Antibody mutations against a Leptospiraceae anti-sigma factor antagonist

Target, the anti-sigma factor antagonist from a Leptospiraceae bacterium: MVEFEHINHPTHTIIALKGEVDLYGVGDLKKELMKYIEENKDSINSLAIDMSQLKYMDSSGIALMANLQKKVKAQGGKFYLLAVNEDIMNVLRLSALDSFFNIHESADALP

Starting antibody Fv, with each chain numbered sequentially: VH: EVQLVESGGGLVQPGGSLRLSCAASGFTISDYYMDWVRQAPGKGLEWVADVNSERGGAIYNQRFKGRFTLSVDRSKNTLYLQMNSLRAEDTAVYYCARIAQTGHSFDYWGQGTLVTVSS VL: DIQMTQSPSSLSASVGDRVTITCKASQDISDDLAWYQQKPGKAPKLLIYSASSLQTGVPSRFSGSGSGTDFTLTISSLQPEDFATYYCQQYDDLPWTFGQGTKVEIK

A model of the two together, with the target as the first chain:
């Protein structure tokens, strides 16, 4: 079961993911996140996904991150991943997407 | 080279059971979601079931509610489909397919095994 | 369930023709769309994934376009080996669903 919450930040929109992202749950997560982005499109200059509380993500979750990046960039925004652990980095490498994303250690490291 | 080889198809009477196997080679099955897709003679493609081969969880097309069970033997690099309470409309070629790491398209398919359900 | 509707159901064409096949989804599937080729007695073969990305080993005369609900597979110059049935498939939401197929026949 995956949940997300908005984290207060002065200059970036930050969404923290908690739990697990797999093929069976990613569809619902996608619908909720795409709705959030569309409803807030005028206020999102940048979107960061904080992965520090994720227990699991596979290639289905990585595909969702790529879709989110495309959506945000199409609106003129920037997209970031935060706190990508080594297990998730390995999934990125298997998917040949390890250099595709702007990855930072935390919200404090964002430009 | 990636290969998927299905077996276990054959002729069975209505109400009968069959167990299909899909032996994988050239890759580690536990790195992938694996699926069964079927095709009735002269008809289109229909998704049957998916398993997370790493974690063992499976999900099924609701059309097959309670009759089909998907399982994985990671030590043999093999996927199984147990089919019970078979009906004439289950007559089809059954394909094993691998979900690509970039999305959920099926990048490799076996050649299929024919299941015929007939009196 | 997401319904996938292909057009046409069949077509006749000559070698060298430009062939266009369309696929319409009953709801927005972004670019989560694949195209497959299937020859009689054979398994389907992946041609296009993510609506427009060409699978490795597939000839460049095949191309895909579209996003949202309307998608197109194009064969720029039909070859003898391209006479087959073509299926679209959505992988946006479970259950995975396929179009009914488009049979491409020699004229």

All structures and binding outcomes here are computer predictions, not measurements.

1. Problem: If we make heavy T102I, heavy G103L and light D32F, do we lose predicted affinity? Solution: Yes, it falls. Heavy Ile102 gains packing on target Ile62, Ser95 and Leu97, while heavy Leu103 makes no lasting contact. Light Phe32 lies against target Asn67, giving up the aspartate's salt bridge to target Lys30. That loss may outweigh the new packing, though the mutations are not separated. The starting design remains the reference.

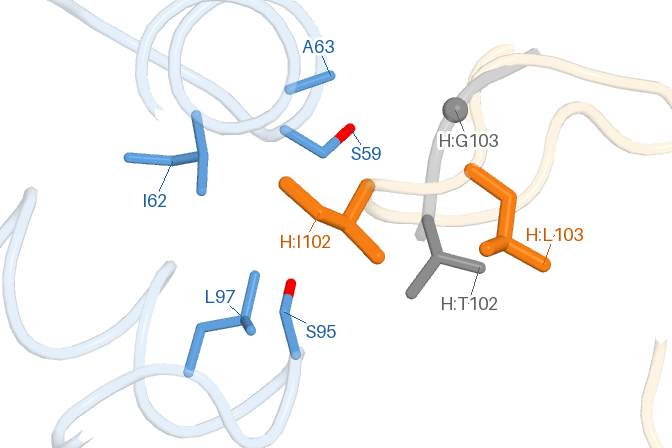
Heavy T102I and G103L near target Ile62, Ser95 and Leu97, with old side chains gray, new ones orange and target residues blue. Each close-up shows one of several predicted models, with close polar atoms joined by dashes; the description keeps to bonds found in a majority of the models.

2. Problem: Does heavy H104R leave predicted affinity intact? Solution: It actually increases. In CDR-H3, histidine packs only on target Ser60, whereas the longer arginine also reaches target Leu23 and Val26. The wider contact plausibly offsets placing a positive charge near target Lys30. Nearby, light Asp31 gains a salt bridge to that lysine, and light Asp92 switches to target Lys31. This variant becomes the reference.

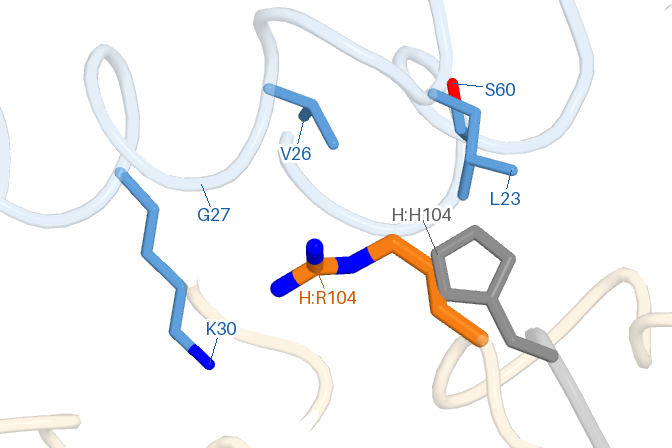
Heavy H104R with target Leu23, Val26, Lys30 and Ser60.

3. Problem: Is the binder's predicted affinity improved by heavy Y33W, light D31G and light D32F? Solution: It appears not; it worsens sharply, and the variant cannot be placed reliably on the target. In the reference, heavy Tyr33 packs on target Leu23, Tyr24 and Asp58, hydrogen-bonding to Asp58 and the Leu23 backbone. Both light aspartates pair with target Lys30. Any of these losses could be responsible.

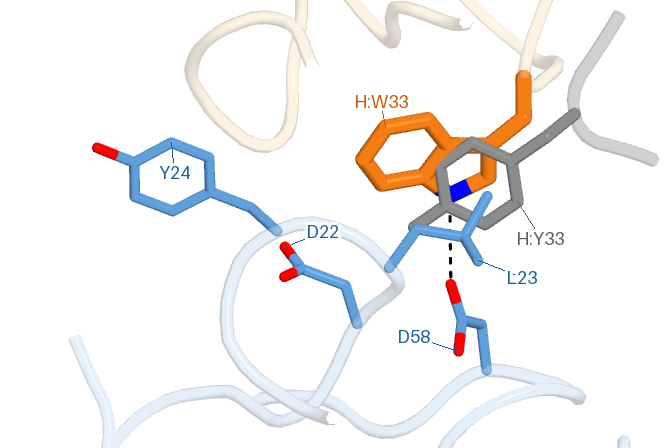
Heavy Y33W with target Leu23, Tyr24 and Asp58.

4. Problem: Going by the predictions, would I regret ordering heavy N52L with light D92E? Solution: Probably; binding gets worse. Leucine cannot make heavy Asn52's hydrogen bond to target Tyr56, and heavy Glu54 loses its bond there too. Light Glu92 keeps the charge but not the salt bridge to target Lys31, perhaps because its extra length misplaces the carboxylate. Either mutation may be the cause.

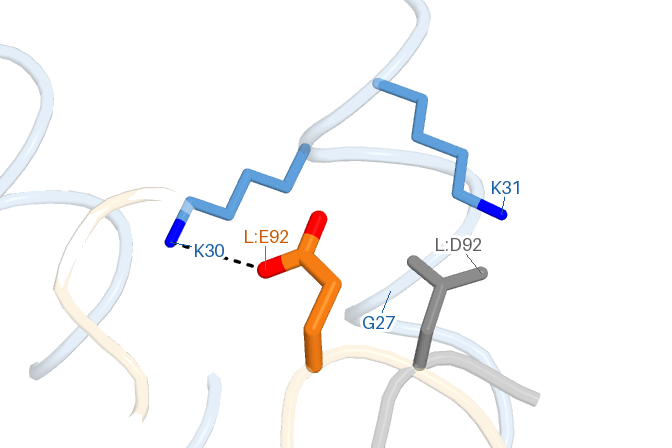
Light D92E with target Gly27, Lys30 and Lys31.

5. Problem: Explain what heavy Y33R with light L94M does to predicted binding. Solution: It impairs binding severely, leaving no dependable model of the complex. Arginine replaces the ring that fits against target Leu23, Tyr24 and Asp58, and flexible methionine replaces a leucine resting on target Tyr24. Both disturb the same target loop, so their effects cannot be told apart.

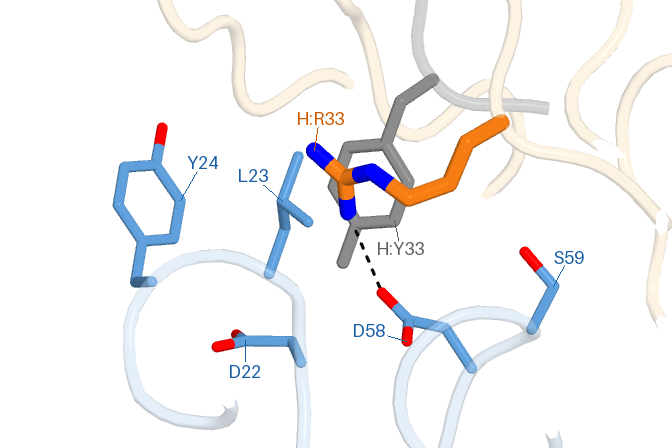
Heavy Y33R with target Leu23, Tyr24 and Asp58.

6. Problem: Would heavy T102G with light L94I disrupt predicted binding? Solution: No, the pair enhances it. Heavy Thr102 has no lasting target contact, but glycine hydrogen-bonds through the backbone to target Ser59, even as heavy Gln101 stops packing there. Light Ile94 preserves the packing on target Tyr24. Glycine's flexibility may let CDR-H3 settle better, although neither mutation is tested alone. Both join the reference.

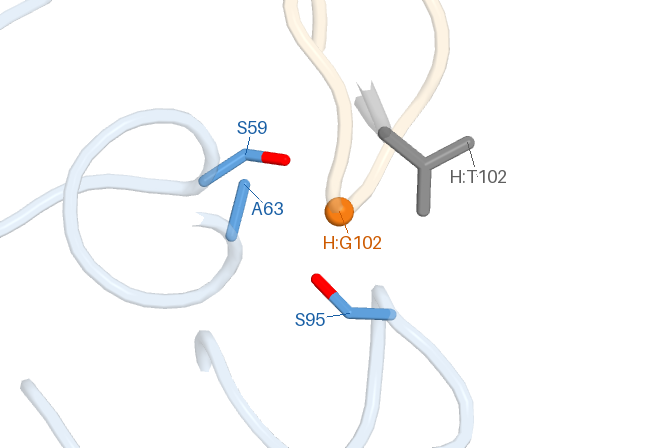
Heavy T102G with target Ser59, Ala63 and Ser95.

7. Problem: If we make light D31G, do we lose predicted affinity? Solution: Yes, it falls steeply. Glycine cannot replace this CDR-L1 salt bridge to target Lys30. Light Asp92 moves over to Lys30 and abandons target Lys31, which also loses a backbone hydrogen bond with light Asp28. Light Asp31 seems to organize the contacts around both lysines, and its loss alone might explain variant 3.

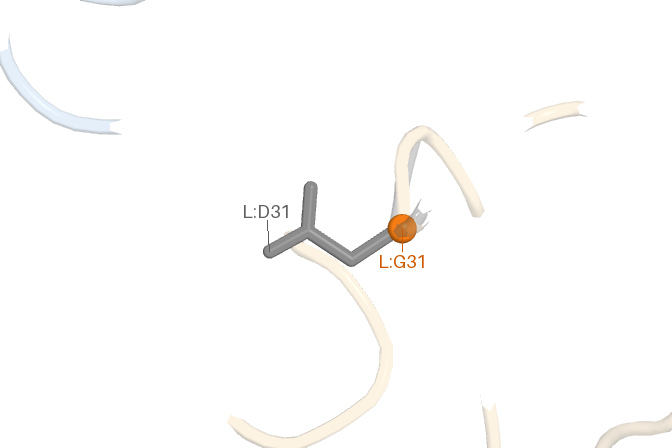
Light D31G, with the old binder laid onto the new pose and no target residue close enough to draw.

8. Problem: Do heavy Y33L, heavy G102E and light S30Q leave predicted affinity intact? Solution: No, it drops greatly, and no credible pose emerges. Leucine lacks heavy Tyr33's ring and hydroxyl, glutamate may crowd heavy Gly102's backbone bond to target Ser59, and glutamine replaces a serine that only grazes target Lys30. All three replacements of heavy Tyr33 accompany a lost pose, which implicates it without isolating it.

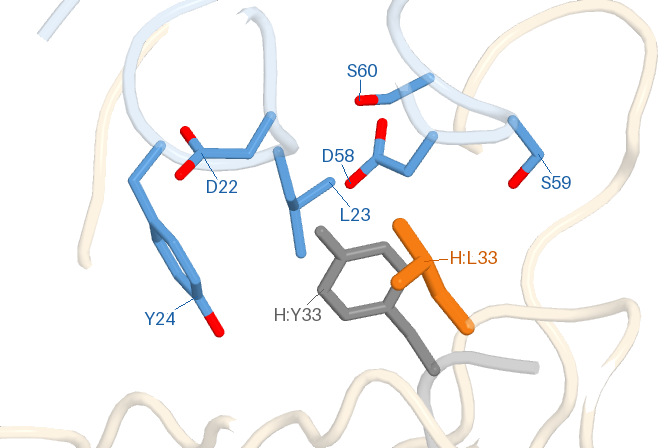
Heavy Y33L with target Leu23, Tyr24 and Asp58.

9. Problem: Is predicted binding improved by heavy A58S, light S30F and light D92G? Solution: It appears so. Where serine makes only glancing contact, light Phe30 packs on target Lys30, Lys31 and Met34; lysine's hydrocarbon stem can suit an aromatic ring. Light Gly92 gives up the salt bridge to target Lys31, but light Asp93 takes it over. Heavy Ser58 merely brushes target Tyr24, and heavy Arg104 leaves target Leu23. The ring is the likeliest contributor, but is not tested alone. All three join the reference.

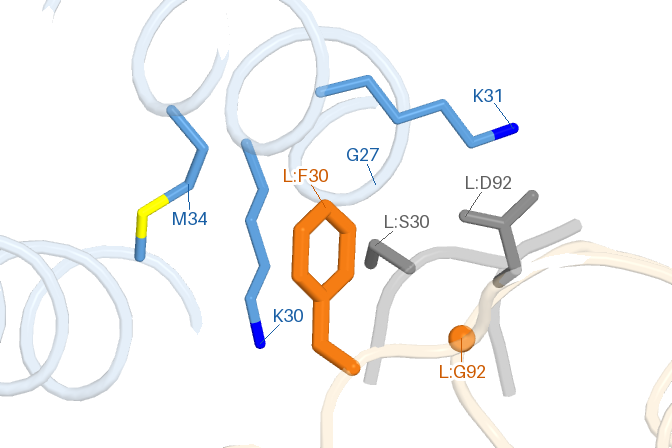
Light S30F and D92G with target Gly27, Lys30, Lys31 and Met34.

10. Problem: Is heavy R55L something I'd regret ordering, judging by predicted binding? Solution: Probably; it gets worse. In CDR-H2, leucine still packs on target Tyr56 but cannot make arginine's salt bridge to target Glu20. Backbone hydrogen bonds with target Tyr24 and Ser59 also disappear. Packing alone seems insufficient beside this acidic residue.

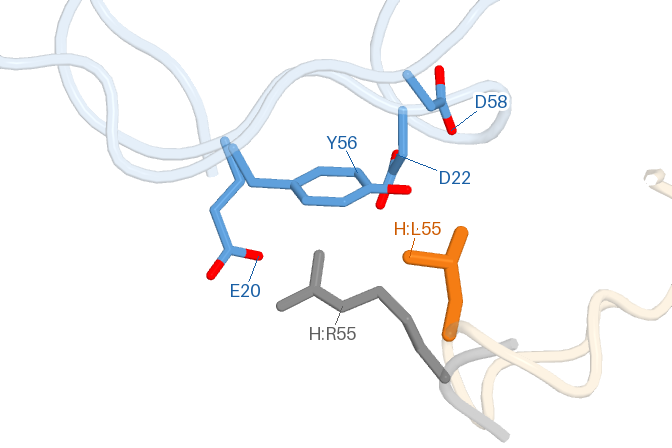
Heavy R55L with target Glu20, Asp22 and Tyr56.

11. Problem: Explain what light D31W, D32Q and D93I do to predicted binding. Solution: They impair it greatly. Two salt bridges to target Lys30 and one to target Lys31 vanish, and the pose shifts. Light Trp31 finds target Ile62, Ala63, Ala66 and Leu97, but light Gln32 and Ile93 make little or no contact, and light Phe30 leaves Lys30. The new hydrophobic contact apparently cannot replace the charge pairing.

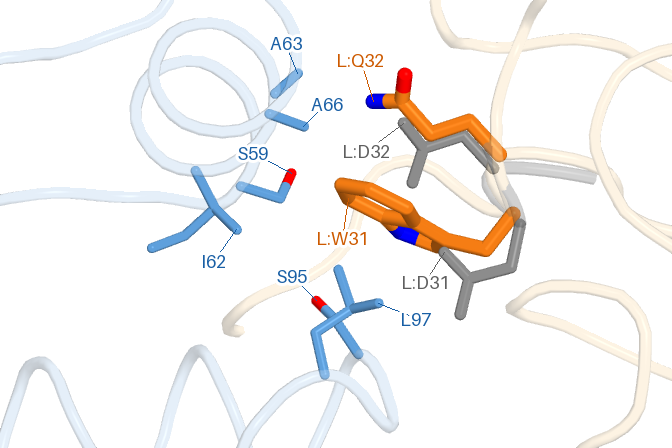
Light D31W and D32Q near target Ile62, Ala63, Ala66 and Leu97, with the old binder laid onto the new pose.

12. Problem: Would heavy S58W with light I94E disrupt predicted binding? Solution: Yes, badly. Heavy Trp58, like the serine, hardly reaches target Tyr24. Light Glu94 loses isoleucine's packing on that ring and only skims target Leu23. A charge in this nonpolar spot is the likelier problem, though the tryptophan may contribute.

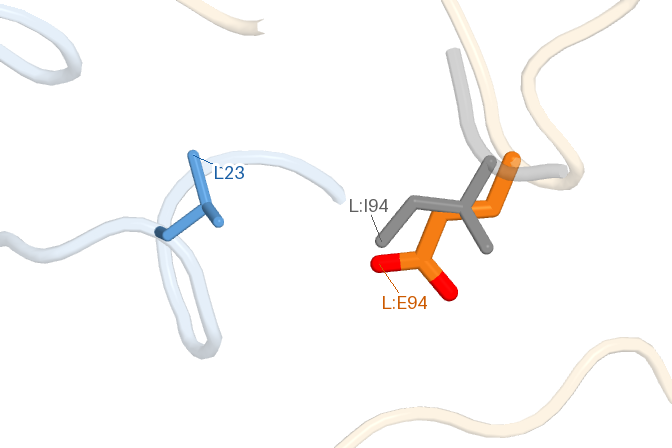
Light I94E with target Leu23, the old binder laid onto the new pose.

13. Problem: If we make light I94G, do we lose predicted affinity? Solution: Yes, a great deal. With no side chain here, CDR-L3 loses this packing on target Tyr24, and the antibody adopts a different pose. Since glycine adds no charge, losing the hydrophobic contact appears damaging in itself.

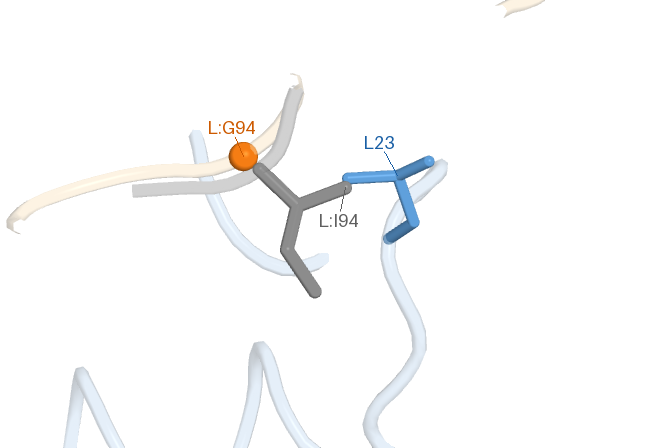
Light I94G with target Leu23, the old binder laid onto the new pose.

14. Problem: Does heavy R55W leave predicted affinity intact? Solution: No, it drops. Tryptophan packs on target Tyr56 and Asp58, but the salt bridge to target Glu20 goes, as does heavy Asn52's backbone bond with target Tyr24. Leucine shares both losses, suggesting that arginine's charge matters more than bulk.

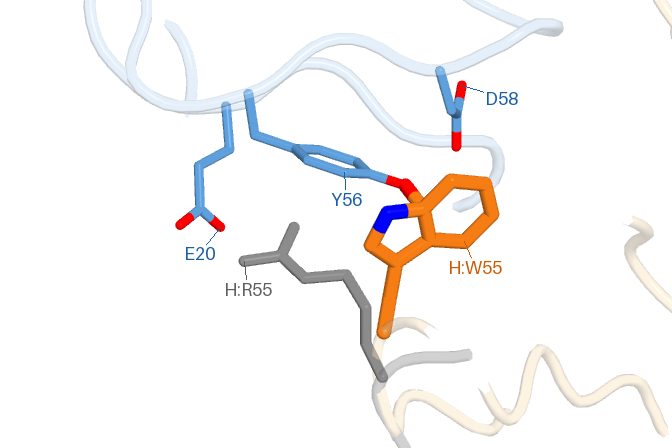
Heavy R55W with target Glu20, Tyr56 and Asp58.

15. Problem: Is predicted binding improved by heavy N52D with light I94F? Solution: It appears not; little changes. Heavy Asp52, similar in shape to asparagine, keeps the backbone hydrogen bond with target Tyr24. Light Phe94 packs on Tyr24 and adds target Leu23. The pair seems tolerated, probably because both roles survive, and the reference stays.

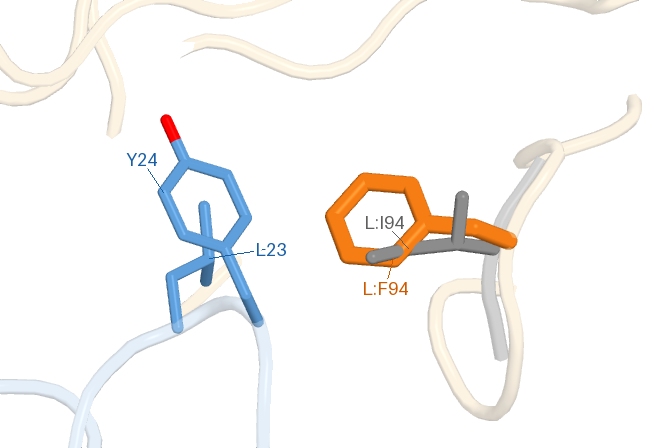
Light I94F with target Leu23 and Tyr24.

The best design is variant 9, carrying heavy A58S, T102G and H104R with light S30F, L94I and D92G. It is predicted to bind far better than the start, with a confidently modelled interface.

Final sequence: VH: EVQLVESGGGLVQPGGSLRLSCAASGFTISDYYMDWVRQAPGKGLEWVADVNSERGGSIYNQRFKGRFTLSVDRSKNTLYLQMNSLRAEDTAVYYCARIAQGGRSFDYWGQGTLVTVSS VL: DIQMTQSPSSLSASVGDRVTITCKASQDIFDDLAWYQQKPGKAPKLLIYSASSLQTGVPSRFSGSGSGTDFTLTISSLQPEDFATYYCQQYGDIPWTFGQGTKVEIK

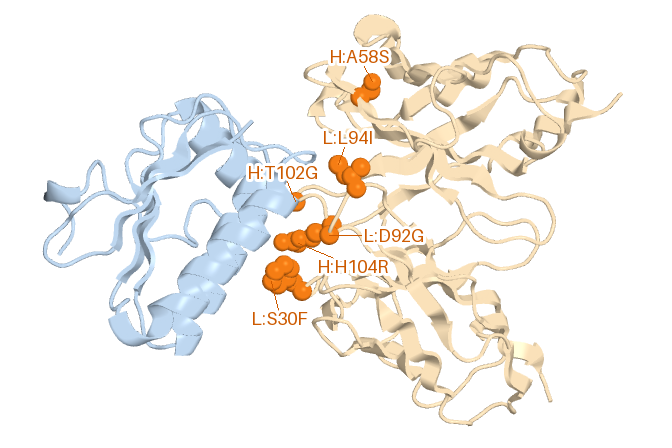
The final complex, with the target pale blue, the binder pale orange and side chains that differ from the start as orange spheres.

The predictions favor enclosing target Leu23 and Tyr24 with heavy Tyr33, heavy Ile59, light Trp96 and a sizeable hydrophobic residue at light 94, supported by hydrogen bonds from heavy Asp50, Asn52 and Gly57. They favor arginine at heavy 55 for target Glu20, and heavy Gln101 and Gly102 for target Ser59. Arginine is also preferred to histidine at heavy 104, although its added contacts do not persist in the final model. Around target Lys30, Lys31 and Met34, they favor aspartates at light 31, 32 and 93 beside an aromatic ring at light 30.

On this evidence, avoid replacing heavy Tyr33, putting glycine or a negative charge at light 94, or trading the salt bridges of heavy Arg55 and the CDR-L1 aspartates for hydrophobic bulk.